Exploring a minibinder interface with EPAC-1

The starting design is a helical minibinder of 100 residues that rests its first, third and fifth helices against the target, Rap guanine nucleotide exchange factor 1 (EPAC-1) from Caenorhabditis elegans.

Target sequence: CGYSVMAGKAEKILEYVLETRIDALGDDISELDVFVEDFILTHDAFMPDNTVCNFLKSYYFRTPYRATRDSITDSCTEEVRCKRRVVQFVYVWCSLLRVNFFLNPVTNSFVEELFCHVIDDRKRLGGMEDILTRIGSIR

Starting binder: DPFKLLRKARQYLSEGQHDRALDVLEKALSIDPDDPYVWYFMGWVYRKMGDLEKAAEHFERAVELAPDDELYLKLLARVYEELGRKEEAEKLYERARELE

All structures and binding effects described here are computed, not measured.

At the centre, binder Arg10, Phe41 and Trp44 gather around target Leu41, while binder Tyr37 and Leu71 cover the target stretch from Leu96 to Arg98. Salt bridges join binder Lys48 to target Asp38 and binder Asp69 to target Arg98. The fifth helix also meets a target loop containing Ser30 and Leu32. Each trial alters the incumbent, the best design so far.

Problem 1. Binder Leu75, on the fifth helix, leans on target Leu32. What does swapping Leu75 to Met do?

Solution. The design is predicted to bind far better and becomes the incumbent. Met75 still touches target Leu32, and binder Arg78 now joins it there. The flexible, unbranched methionine may let both side chains settle against the loop, though the contacts change little for so large a gain.

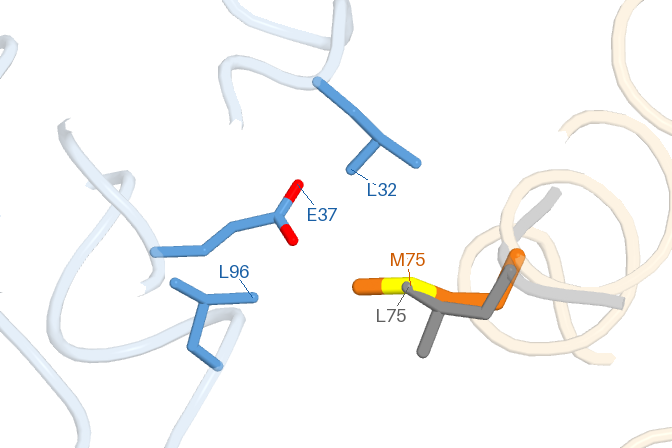
Leu75 to Met, with the old side chain in gray, the new one in orange, and target Leu32, Glu37 and Leu96 in blue. Each close-up shows one of several predicted models, with close polar atoms joined by dashes; the discussion ignores those that don't recur across predictions.

Problem 2. Binder Leu71 lies against target Leu96 and Arg98, one helical turn from Met75, which touches target Leu32. How do Leu71 to Ile and Met75 to Phe fare together?

Solution. The modelled interface deteriorates, so neither swap is kept. Phe75 reaches target Leu32, Glu37 and Leu96, but Ile71 retains only target Arg98. Isoleucine's branching near the backbone may fit poorly, although either swap could be responsible.

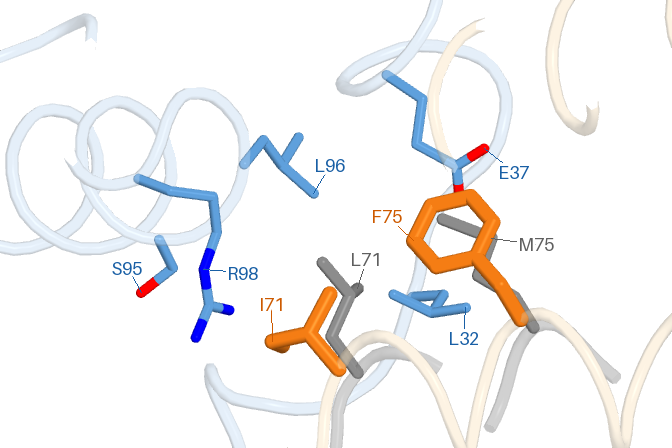
Leu71 to Ile and Met75 to Phe beside target Leu32, Glu37, Leu96 and Arg98.

Problem 3. Binder Arg7, on the first helix, grazes target Asp44, and binder Met75 still rests on target Leu32. What if Arg7 to Gln accompanies Met75 to Phe?

Solution. This is a predicted gain, and both swaps carry forward. Phe75 again spans target Leu32, Glu37 and Leu96, while Gln7 only brushes target Asn104. The ring plausibly helps by bridging two target leucines, but neither swap is tested alone.

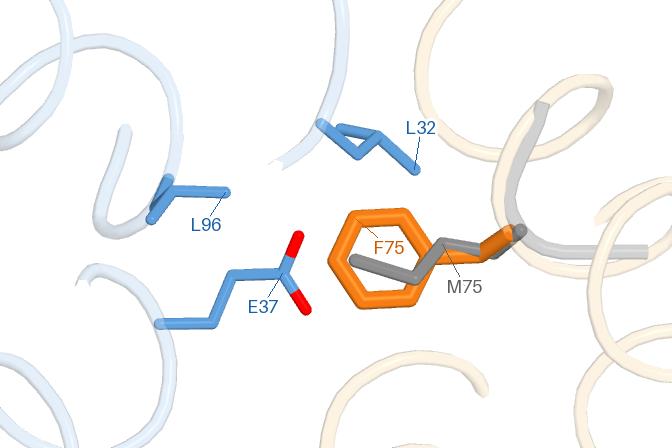
Met75 to Phe among target Leu32, Glu37 and Leu96.

Problem 4. On the first helix, binder Phe3 contacts target Asn100, Leu103 and Asn104, the last of which Gln7 also skims. What follows from Phe3 to Tyr with Gln7 to Arg?

Solution. Predicted binding is essentially unchanged, and the incumbent stays. Tyr3 lies on target Val99, Asn100 and Leu103, and Arg7 just reaches target Asn100. This patch appears to accept either aromatic ring.

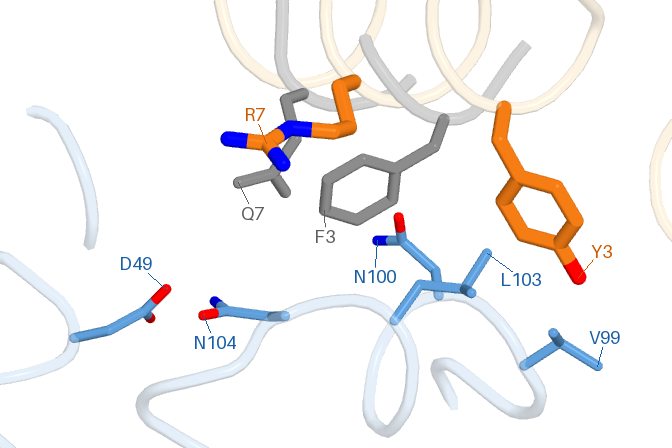
Phe3 to Tyr and Gln7 to Arg near target Val99, Asn100, Leu103 and Asn104.

Problem 5. Binder Trp44, on the third helix, presses against target Glu37, Leu41 and Leu96, while Gln7 sits lightly by target Asn104. What comes of Trp44 to Tyr with Gln7 to Arg?

Solution. The pair is predicted to bind worse and is dropped. Tyr44 keeps target Leu41 and hydrogen-bonds to Asp38, and Arg7 forms a salt bridge with target Asp49. These polar links may not repay the lost packing against target Glu37 and Leu96.

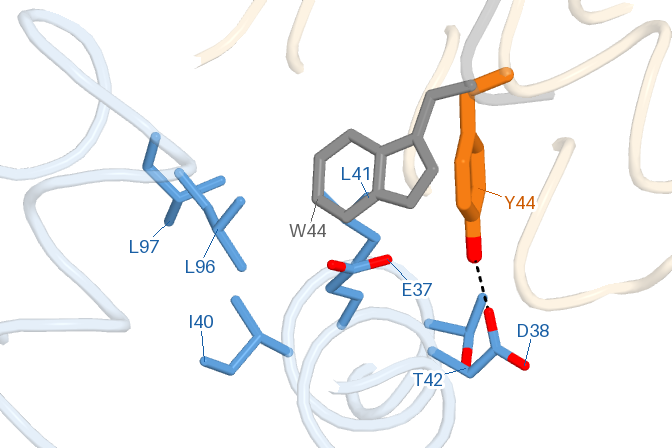
Trp44 to Tyr facing target Glu37, Asp38, Leu41 and Leu96.

Problem 6. Starting from those same Trp44 and Gln7 contacts, what about Trp44 to Phe with Gln7 to Arg?

Solution. A large predicted loss leaves the incumbent in place. Phe44 touches target Glu37, Asp38 and Leu41 but misses Leu96, while Arg7 pairs with target Asp44 and Asp49. Both smaller rings fall short, suggesting that tryptophan's breadth matters, although each comes with Arg7.

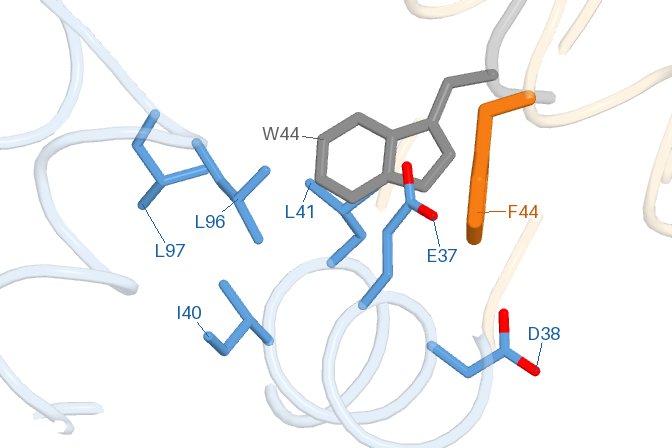
Trp44 to Phe alongside target Glu37, Asp38, Leu41 and Leu96.

Problem 7. Binder Gln11, on the first helix, has no consistent partner, and Gln7 scarcely meets target Asn104. How does the design respond to Gln7 to Arg and Gln11 to Arg?

Solution. It is predicted to bind far worse, and the swaps are discarded. The binder cannot be placed reliably, so no contacts explain the result. Crowding positive charge around binder Arg10 is one possible cause.

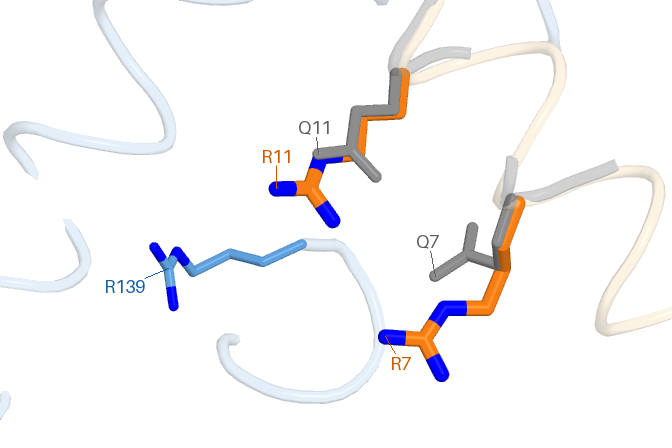
Gln7 to Arg and Gln11 to Arg with target Arg139, the old binder superimposed on the new pose.

Problem 8. Binder Gln7 still has only its glancing contact with target Asn104. What does Gln7 to Lys do alone?

Solution. The modelled interface improves slightly, and Lys7 is adopted. It finds no lasting partner, but elsewhere binder Lys48 meets target Leu41 and binder Arg78 meets target Val34. The contacts at position 7 do not explain this small gain.

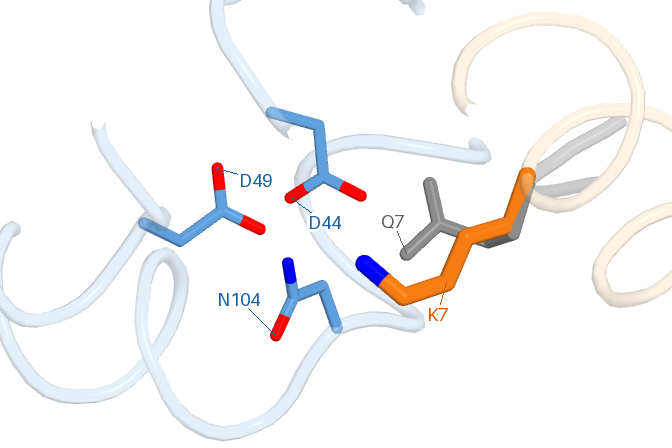
Gln7 to Lys with target Asp44, Asp49 and Asn104.

Problem 9. Binder Lys74, on the fifth helix, hydrogen-bonds to the backbone of target Ser30 and lies along Leu32, whereas Lys7 is unengaged. What is the effect of Lys7 to Arg and Lys74 to Arg?

Solution. The predicted loss is large, so both lysines stay. Arg74 makes only marginal contact with target Ser30 and Leu32, as Arg7 does with target Asp44. Charge is preserved, so arginine's broader tip may simply fit the loop less well.

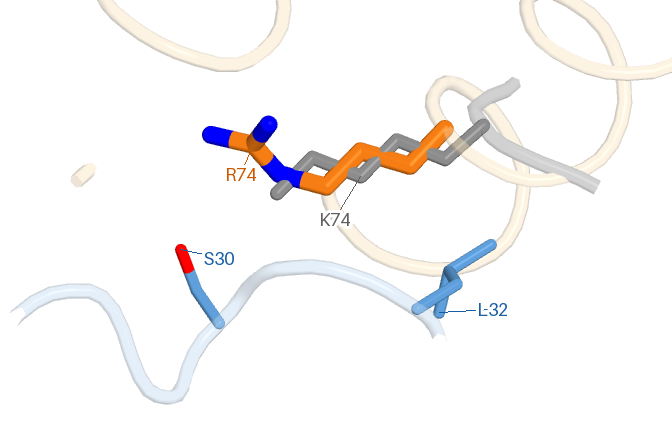
Lys74 to Arg next to target Ser30 and Leu32.

Problem 10. Binder Phe41, on the third helix, sits against target Leu41, and Lys7 remains free. Where do Phe41 to Tyr and Lys7 to Arg lead?

Solution. The modelled interface deteriorates sharply, and the pair is set aside. Tyr41 still touches target Leu41, and Arg7 grazes target Asn100. Binder Arg10 trades its hydrogen bond to the target Ile40 backbone for a salt bridge with Asp49. The added hydroxyl may be costly to bury beside a leucine.

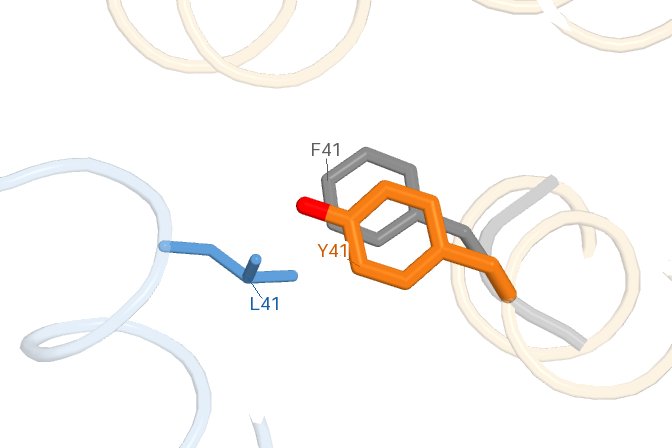
Binder Phe41 to Tyr against target Leu41.

Problem 11. Binder Arg47, on the third helix, contacts target Val34, and binder Leu71 covers target Leu96 and Arg98. What happens with Arg47 to Val and Leu71 to Ile?

Solution. The variant is predicted to bind far worse and is not retained. No trustworthy arrangement emerges from which to read contacts. Ile71 has now appeared in two losses, which casts suspicion on it without isolating it.

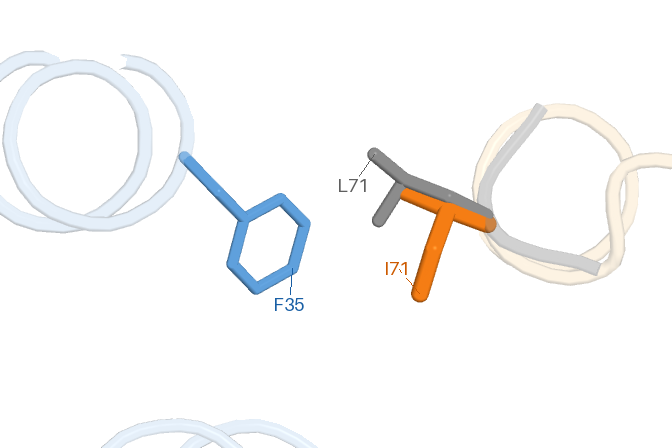
Leu71 to Ile with target Phe35, the old binder overlaid on the new pose.

Problem 12. On the third helix, binder Tyr37 hydrogen-bonds to the target backbone at Leu96 and Leu97 and rests on Leu97 and Arg98. Binder Tyr40 also bonds to the Leu96 backbone, and Lys7 has no steady partner. How do Lys7 to Arg, Tyr37 to Trp and Tyr40 to Trp fare?

Solution. A slight predicted gain carries all three forward. Trp37 keeps the packing and the bond to target Leu96, while Arg7 stays free. Trp40 lies across target Leu41 and Leu96, and binder Trp44 leaves target Leu96 and Leu97 and hydrogen-bonds to Glu37. Wider nonpolar coverage may help, but no single swap can claim the credit.

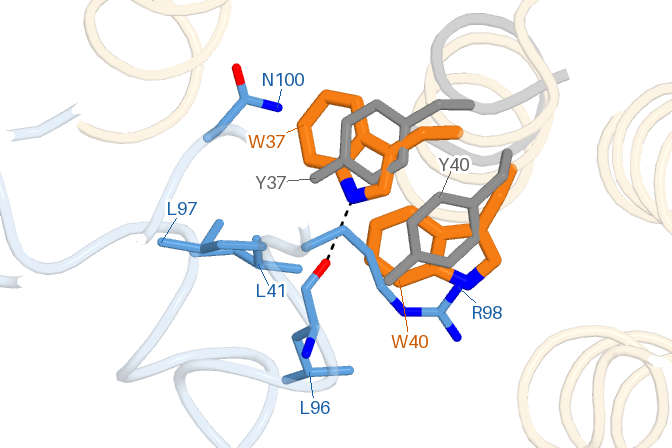
Tyr37 to Trp and Tyr40 to Trp by target Leu41, Leu96, Leu97 and Arg98.

Problem 13. Binder Phe3 touches target Leu103, binder Arg10 engages target Ile40, Asp44 and Leu97, and binder Trp44 covers target Glu37, Asp38 and Leu41. What results from Phe3 to Val, Arg10 to Met and Trp44 to Lys?

Solution. The outcome is a large predicted loss, and the incumbent stands. The binder's placement becomes uncertain. Removing two rings and a salt bridge probably strips away too much, though the blame cannot be divided.

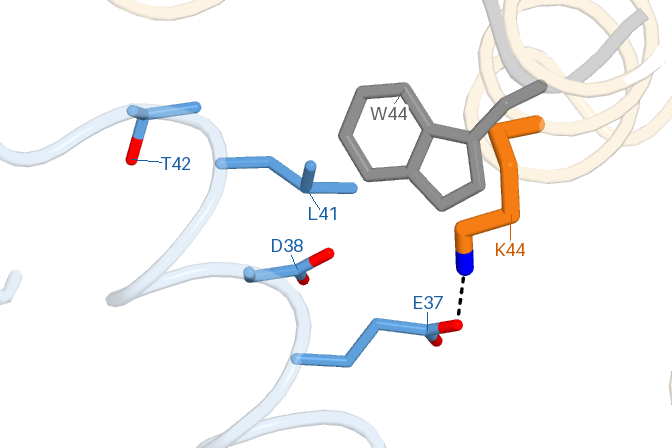
Trp44 to Lys with target Glu37, Asp38, Leu41 and Thr42.

Problem 14. Binder Phe41 still leans on target Leu41. What does Phe41 to Leu do?

Solution. Predicted binding holds about level, and Phe41 stays. The new leucine keeps the same contact, although binder Arg10 loses its links to target Ile40 and Asp44. Nonpolar character seems to matter more here than a ring.

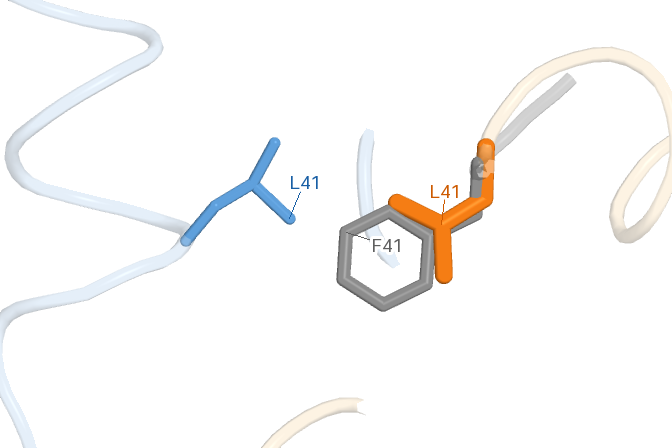
Binder Phe41 to Leu beside target Leu41.

The best design overall comes from trial 12. It carries Tyr37 to Trp, Tyr40 to Trp and Leu75 to Phe, with position 7 back at its original Arg. Its interface is modelled with confidence, and it is predicted to bind far better than the start.

Final binder: DPFKLLRKARQYLSEGQHDRALDVLEKALSIDPDDPWVWWFMGWVYRKMGDLEKAAEHFERAVELAPDDELYLKFLARVYEELGRKEEAEKLYERARELE

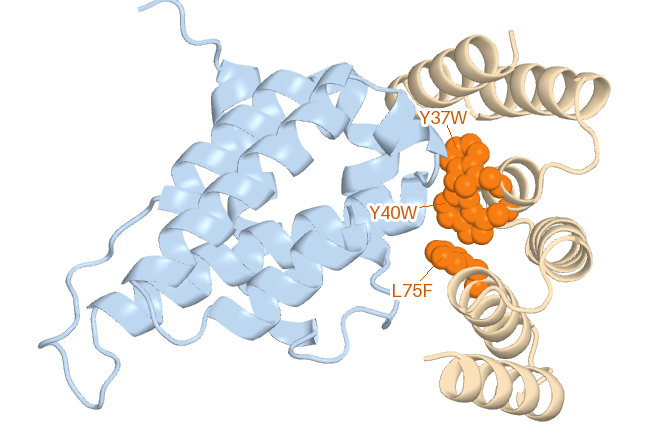
The final complex, with the target in pale blue, the binder in pale orange, and side chains that differ from the start as orange spheres.

The predictions favor broad nonpolar cover over target Leu32, Leu41 and Leu96. On the binder, that means Trp at 44, Phe or Met at 75, Phe or Leu at 41 and, tentatively, Trp at 37 and 40. Position 3 accepts Phe or Tyr, while position 7 has no consistent partner.

Around this core, the favored design keeps binder Arg10, Lys48, Asp69 and Arg78 paired with target Asp44, Asp38, Arg98 and Glu37, respectively, and binder Lys74 on the target Ser30 backbone. Though the evidence comes from combined swaps, the predictions argue against smaller side chains at binder position 44, Tyr at 41, Arg at 11 or 74, and branching near the backbone at 47 or 71.